The target was a cupin domain protein from Eubacteriales.

Target sequence: MNAENLSVFPAGKPNDAYAEYFTGQSYLAMLSTEQVVIGNVTFEPGCRNHWHIHHADKGGGQILLVTAGRGYYQEWGKEARELKPGDAVAIPAGVKHWHGAAPDSWFQHLAVEVPGEYCRNEWCEPVTGEDYDKLG

Starting nanobody (VHH) binder, numbered sequentially along the chain: QVQLQESGGGLVQAGGSLRLSCAASGFTFLILNIGWYRQAPGKEREFVAAILILGGLNYADSVKGRFTISRDNAKNTVYLQMNSLKPEDTAVYYCAAIVDGDRRWDRYWGQGTQVTVSS

A model of the two together, with the target as the first chain:
Amino acid sequence: MNAENLSVFPAGKPNDAYAEYFTGQSYLAMLSTEQVVIGNVTFEPGCRNHWHIHHADKGGGQILLVTAGRGYYQEWGKEARELKPGDAVAIPAGVKHWHGAAPDSWFQHLAVEVPGEYCRNEWCEPVTGEDYDKLG
Amino acid sequence: QVQLQESGGGLVQAGGSLRLSCAASGFTFLILNIGWYRQAPGKEREFVAAILILGGLNYADSVKGRFTISRDNAKNTVYLQMNSLKPEDTAVYYCAAIVDGDRRWDRYWGQGTQVTVSS
Repeated sequence: MNAENLSVFPAGKPNDAYAEYFTGQSYLAMLSTEQVVIGNVTFEPGCRNHWHIHHADKGGGQILLVTAGRGYYQEWGKEARELKPGDAVAIPAGVKHWHGAAPDSWFQHLAVEVPGEYCRNEWCEPVTGEDYDKLG
Repeated sequence: QVQLQESGGGLVQAGGSLRLSCAASGFTFLILNIGWYRQAPGKEREFVAAILILGGLNYADSVKGRFTISRDNAKNTVYLQMNSLKPEDTAVYYCAAIVDGDRRWDRYWGQGTQVTVSS
């Protein structure tokens, strides 16, 4: 399976624009940049973003809509939640979290930027291989 | 012709403020990320702040609470308001944009503007 055939949504290009915030290779296609920003993000097996926080004074955060593969979402201090196609995750502003592919699977999700006031990101430490490799 | 032009640099005393501007012209396609990097003499270029189309505003830890990035969509201009400046903020500040290119995301750099903070 390759990035181009995971779902009906295009995988786009190698995610050079956000590469410093990811471990492993991801791909990004912008699906909508009007009204509400929506991207399609594709993760190779083992690829995940760093721990990060979506800050906003009002609203904000991000919604993930899983379109293909198998992955994980984890909030700081909680157990990782396995994700599969059809799952939705509403990530509130202010919550430290990460998401990405399972070690043995591609993963793809839409990223919906929730409108808000004074939205800003805080990118934190990478998800370590030691912690990540415990997931199946 | 795609161009990024910085302005607003200069000499300022510690504790002072400056506002940098980055005017973007010649872009006929989506700007994914636009923001600021800086390079002090003898050091590597480092990230300062950016507006990310996925993720809003992003700041380096060293400038949080002191610098504010903003955008004037009508003028296609990005600003960096720098308050409470310190001598360690002395650097050439570069505007950078990542745009949707032909086959890849293309990165463009301005020529830079000098910011010098004296004690």

All structures and binding effects were computed from predicted complexes, and none was measured.

When L54M and N58I were introduced into the binder's CDR2, binding was predicted to weaken, and the starting design remained the running best. M54 kept the backbone hydrogen bond to target Y18 and most of the leucine's packing, but lost target V37. I58 could not replace the asparagine's hydrogen bond to target Y21. The binder also shifted, bringing its R19 against target Y118 and drawing its L32 away from target A17 and Y18. Either mutation could have caused the shift.

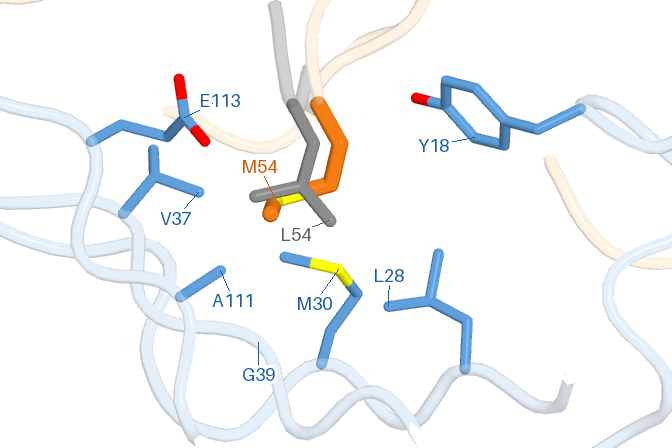
Binder L54M near target Y18, M30, V37 and E113, with the old side chain gray, the new one orange and target residues blue. The close-ups each come from a single predicted structure, whose polar contacts are dashed; some don't hold up in repeat predictions, and the text doesn't count them.

The candidate carrying R104Y and W105L in CDR3 was modelled as a looser binder than the running best. Y104 gave up the salt bridge to target D16 and only grazed target K13. The smaller L105 still lay against target K13 but no longer reached L28. Losing a charge pair together with a broad aromatic surface plausibly explained the decline.

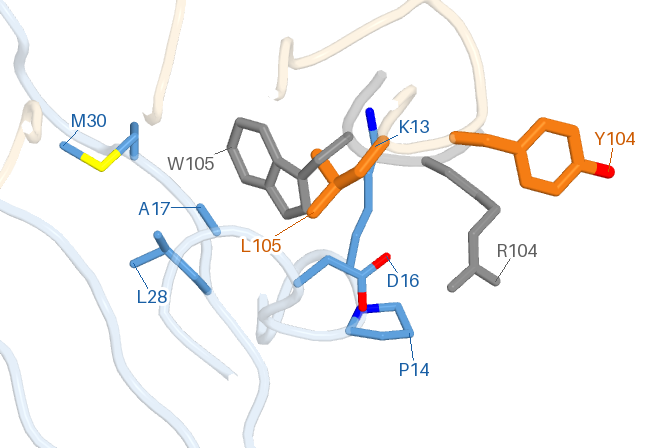
Binder R104Y and W105L beside target K13, P14, D16 and L28.

Under the L32F mutation in CDR1, interaction with the target was predicted to be strongly disfavoured. Binder L32 had nestled among target A17, Y18, L28 and M30, whereas the phenylalanine variant could not be placed reliably. Both residues are hydrophobic, so the size and rigidity of the ring were the likelier problem.

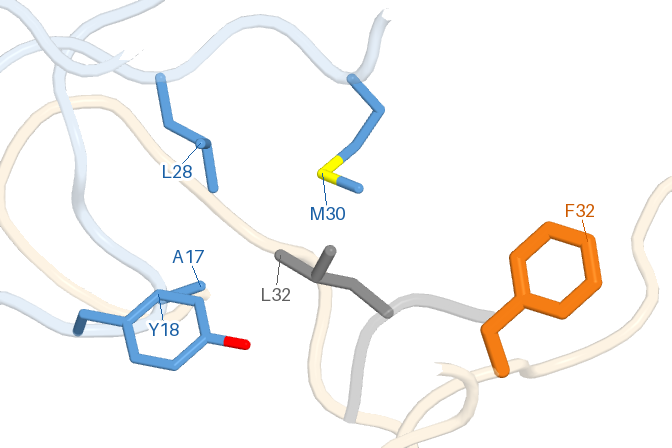
Binder L32F, overlaid on the earlier pose, among target A17, Y18, L28 and M30.

With I53W and G55N introduced into CDR2, binding was expected to weaken greatly, and no dependable pose emerged. Binder I53 had rested on target M30, T33 and V37, while the backbone of G55 had hydrogen-bonded to target E113 and N121. Tryptophan may have been too bulky, or a side chain at position 55 may have obstructed the close approach that glycine allows.

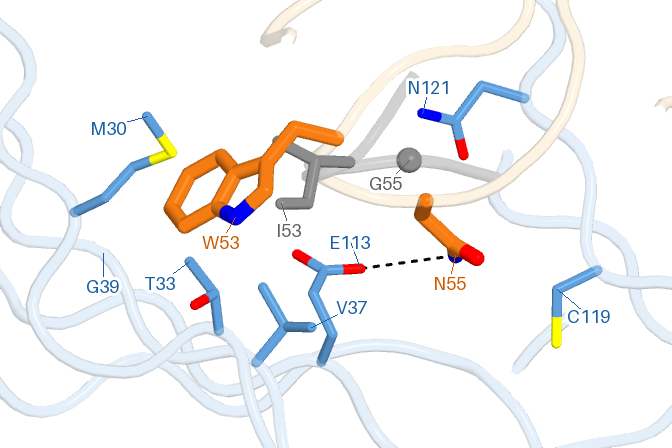
Binder I53W and G55N near target M30, T33, V37, E113 and N121.

The I53R and D102R candidate was predicted to bind far more loosely than the running best. Its placement on the target was uncertain. Binder D102 in CDR3 had only brushed target K13, but arginine there could have brought like charges together. At binder position 53, it would have faced the largely nonpolar patch of target M30, T33 and V37. The two effects were not separated.

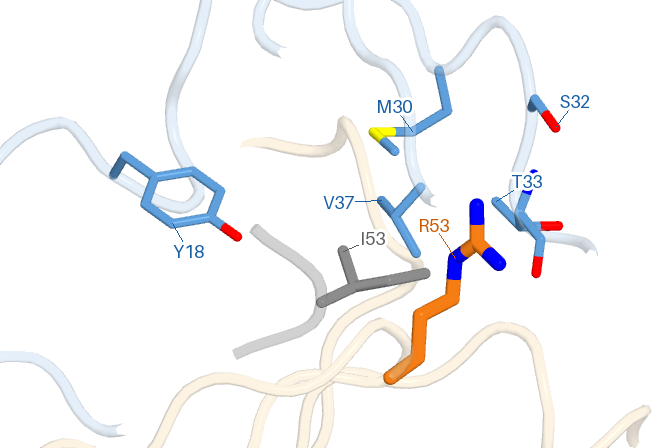
Binder I53R, overlaid on the earlier pose, near target M30, T33 and V37.

Under N33R in CDR1, interaction with the target was predicted to be favoured, and this candidate became the running best. Binder N33 had hydrogen-bonded to target Y18 and the backbone of A17. Arginine lost the Y18 bond but kept the one to A17, lay against that residue and formed a salt bridge with target E20. Its length and charge apparently outweighed some packing lost by binder L32 and I53.

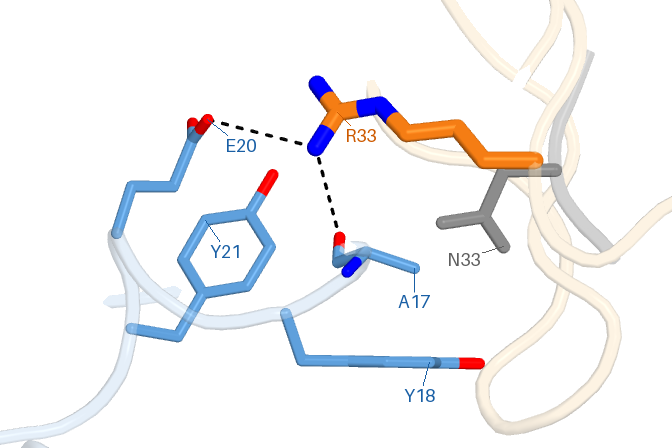
Binder N33R beside target A17, Y18, E20 and Y21.

When L54K was introduced into this R33 binder, predicted binding fell sharply. Binder L54 had sat against target Y18, M30, V37 and E113, and the lysine variant found no convincing pose. Although target E113 offered an opposite charge, the site was mostly hydrophobic, and burying an ammonium group there probably cost more than any pairing could repay.

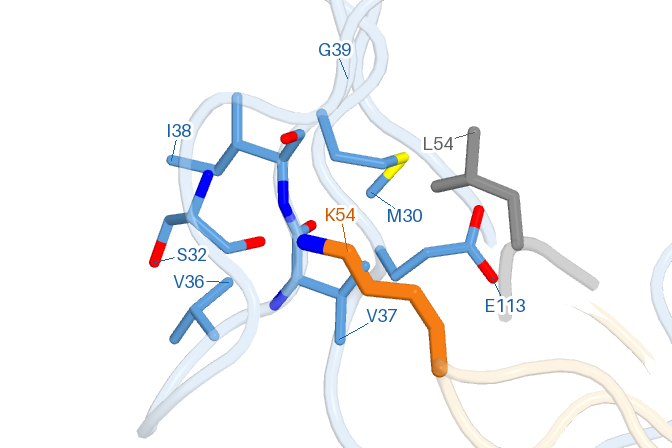
Binder L54K, overlaid on the earlier pose, near target M30, V37 and E113.

The candidate combining L30H in CDR1 with I53F in CDR2 was computed to be much looser than the running best. H30 retained the leucine's packing against target M30 and T33 and added hydrogen bonds to both. F53 kept target T33 but exchanged M30 for V37. Elsewhere, binder L57, N58 and W105 lost contacts with target Y118, W123 and D16, respectively. These mixed changes did not readily explain so large a drop.

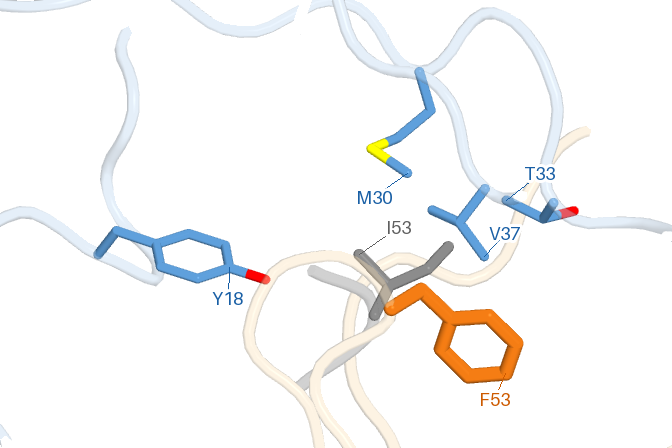
Binder I53F beside target Y18, M30, T33 and V37.

Under G56W in CDR2, the modelled interaction was disfavoured. Glycine had scarcely met target C119, and tryptophan packed against it, so the contacts alone did not account for the result. One possibility was that the loop needed the backbone freedom of glycine more than it needed extra contact area.

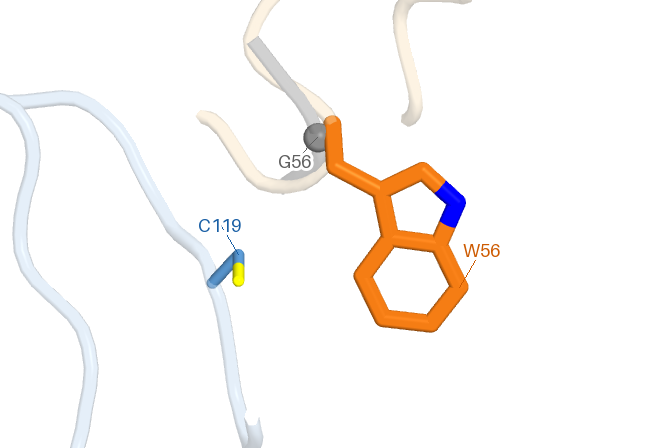
Binder G56W next to target C119.

Introducing L57T and R104D was predicted to weaken binding severely. Binder L57 in CDR2 had leaned on target Y118 and R120 and formed backbone-to-backbone hydrogen bonds with C119 and N121. T57 kept only the R120 contact. D104 had no consistent partner, although arginine there had only skimmed target K13 in the running best. The lost backbone pairing was a plausible cause, but an acid near target D16 may also have contributed.

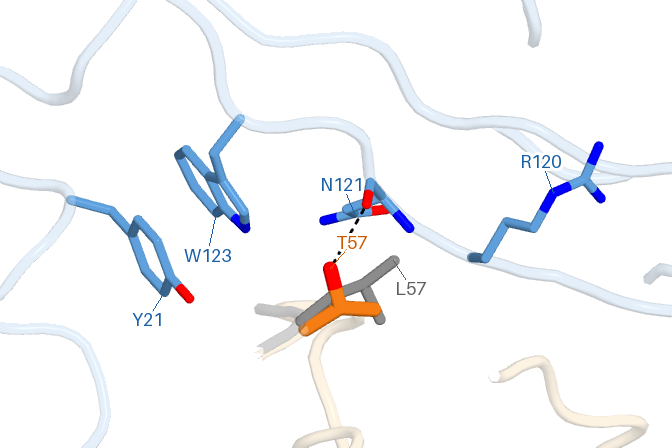
Binder L57T, with the old binder overlaid on the new pose, near target Y21, R120, N121 and W123.

The candidate with L52F and N58V in CDR2 was modelled as tighter than the running best and replaced it. Binder L52 had touched target Y18, whereas F52 spanned both Y18 and Y21. Binder N58, which by then hydrogen-bonded to target W123, gave way to a valine that packed against the same residue. Both mutations presented more nonpolar surface to aromatic target residues, which probably helped, though neither was tested alone.

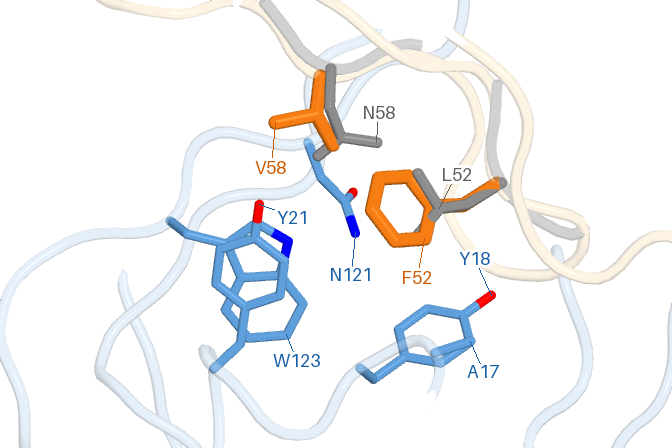
Binder L52F and N58V beside target Y18, Y21, N121 and W123.

Under I53L and D102L, the predicted interaction was essentially unaffected, and neither mutation was carried forward. L53 kept target M30 and T33 and added V37, while L102 remained as marginal to target K13 as the aspartate had been. The result suggested that binder position 53 accepted a similarly sized aliphatic residue and that the charge at 102 mattered little.

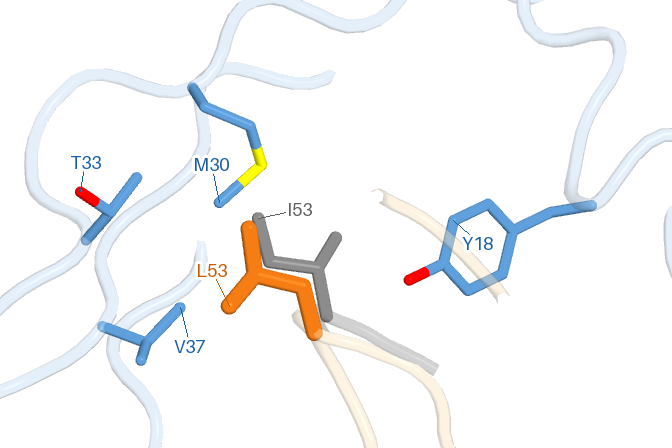
Binder I53L near target Y18, M30, T33 and V37.

When F52S and G56I were introduced, binding was computed to weaken drastically, leaving no trustworthy pose. Serine removed the binder ring that had bridged target Y18 and Y21. Isoleucine put a branched side chain in place of the glycine near target C119, where tryptophan had already fared poorly. Lost packing and a constrained loop could each have played a part.

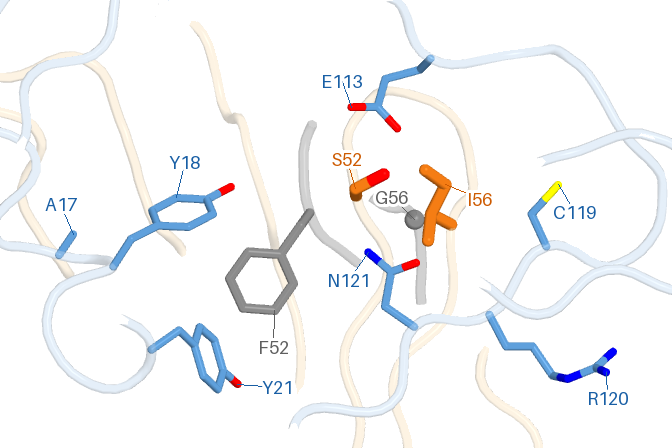
Binder F52S and G56I near target Y18, Y21, C119 and N121.

The candidate bearing G101L and W105F in CDR3 was predicted to be tighter than the running best, and both mutations were kept. L101 lost the glycine's backbone hydrogen bond to target K13 and made only glancing contact. Binder W105 had been resting on target D16, whereas F105 settled against target K13, P14, N15 and L28. A better fit of the smaller ring was a reasonable inference, but an effect of L101 on loop shape could not be excluded.

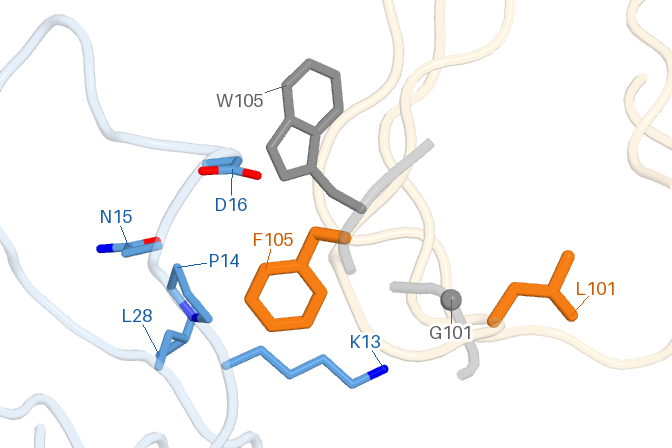
Binder G101L and W105F beside target K13, P14, N15, D16 and L28.

Under L30T and V58M, interaction with the target was expected to be disfavoured. Binder L30 had covered target M30 and T33, but the shorter, more polar threonine hardly reached T33. M58 kept target W123 and extended to Y21. The packing lost in CDR1 may have outweighed that gain, or the flexible methionine may have carried its own cost.

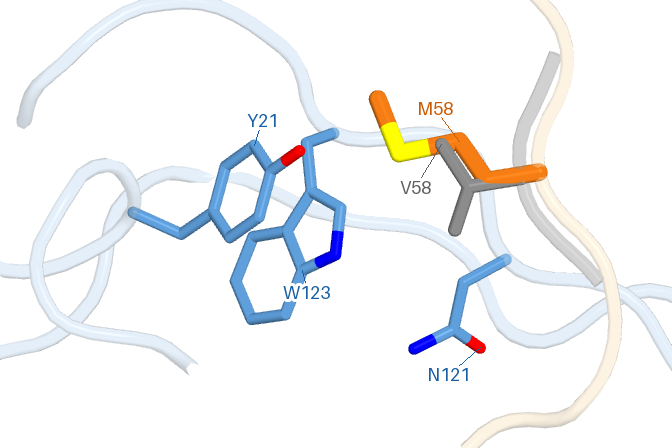
Binder V58M near target Y21, N121 and W123.

With L32F and L57D introduced, modelled binding became far weaker, and the binder could not be positioned with confidence. Binder L32, now in contact with target A17, had already proved intolerant of phenylalanine in the starting design. Aspartate at 57 removed the nonpolar side chain lying along target Y118 and R120. Any attraction to that arginine was evidently too little to rescue the pair.

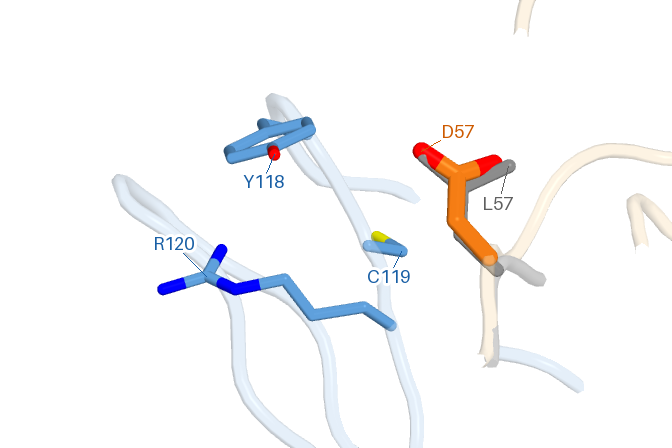
Binder L57D, overlaid on the earlier pose, beside target Y118, C119 and R120.

The F52L and V58T candidate was computed to be looser than the running best. Restoring leucine at binder position 52 preserved contact with target Y18 but gave up Y21. T58, similar to valine in shape but polar, hydrogen-bonded to the backbone of target N121 instead of packing against W123. This supported the inference that covering the target's aromatic residues was worth more here than an added hydrogen bond.

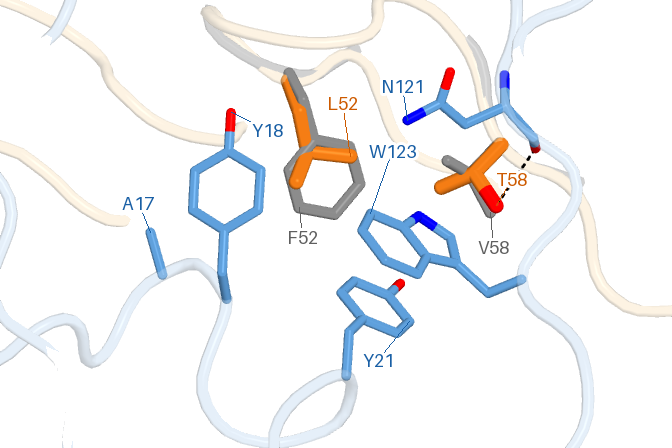
Binder F52L and V58T near target Y18, Y21, N121 and W123.

Under L54Y and G55H, the interaction was predicted to be heavily disfavoured. Y54 kept the backbone hydrogen bond to target Y18 and reached I38 and A111, but lost E113. H55 contacted target Y18, H54, Q62 and N121, yet lacked the glycine's bond to E113 and its backbone-to-backbone pairing with N121. The larger side chains may have gained their contacts at the expense of a close main-chain fit.

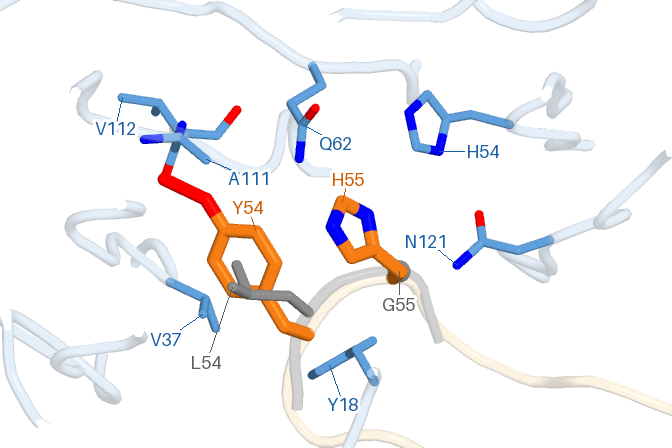
Binder L54Y and G55H among target Y18, V37, H54, Q62, A111 and N121.

The best design overall carried N33R, L52F, N58V, G101L and W105F. It ranked far above the starting design in predicted binding, and its interface was modelled with confidence.

Its sequence was: QVQLQESGGGLVQAGGSLRLSCAASGFTFLILRIGWYRQAPGKEREFVAAIFILGGLVYADSVKGRFTISRDNAKNTVYLQMNSLKPEDTAVYYCAAIVDLDRRFDRYWGQGTQVTVSS

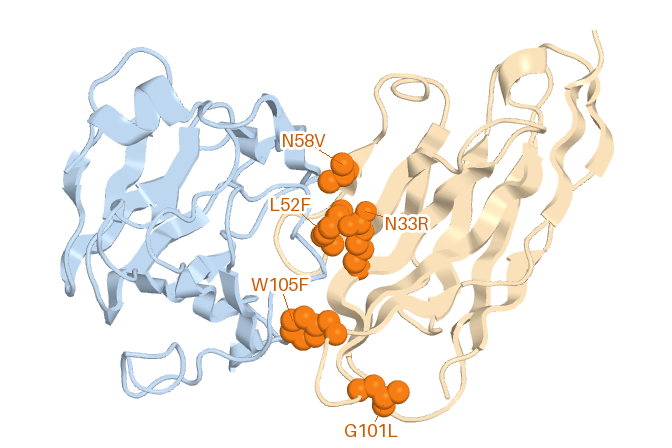
The whole final complex, with the target pale blue, the binder pale orange and side chains that differ from the start as orange spheres.

The predictions favoured a binder whose CDR2 backbone lay close against the target, with G55 and L57 hydrogen-bonding to target E113, C119 and N121, and with glycine retained at 56. Around this core they preferred nonpolar side chains of matched size. These were leucine at 54 against target M30 and V37, isoleucine or leucine at 53, and leucine at 57 along target Y118 and R120. Phenylalanine at 52 and valine at 58, tested as a pair, covered target Y18, Y21 and W123.

In CDR1, the predictions favoured leucines at 30 and 32 and an arginine at 33 that reached target E20, the only gain traced to a single mutation. In CDR3, they favoured phenylalanine at 105, introduced alongside L101, against the target loop from K13 to N15 and nearby L28. Binder D100 and R104 supplied complementary charges for target K13 and D16, and I98 rested on target A17.

The clearest things to avoid, each tested alone, were phenylalanine at binder position 32, lysine at 54 and tryptophan at 56. Paired mutations also argued, less directly, against aromatic or positively charged residues at 53, side chains at 55 and short polar residues at 57. Added contacts often came with weaker predicted binding, particularly when they brought more bulk into binder positions 53 to 56.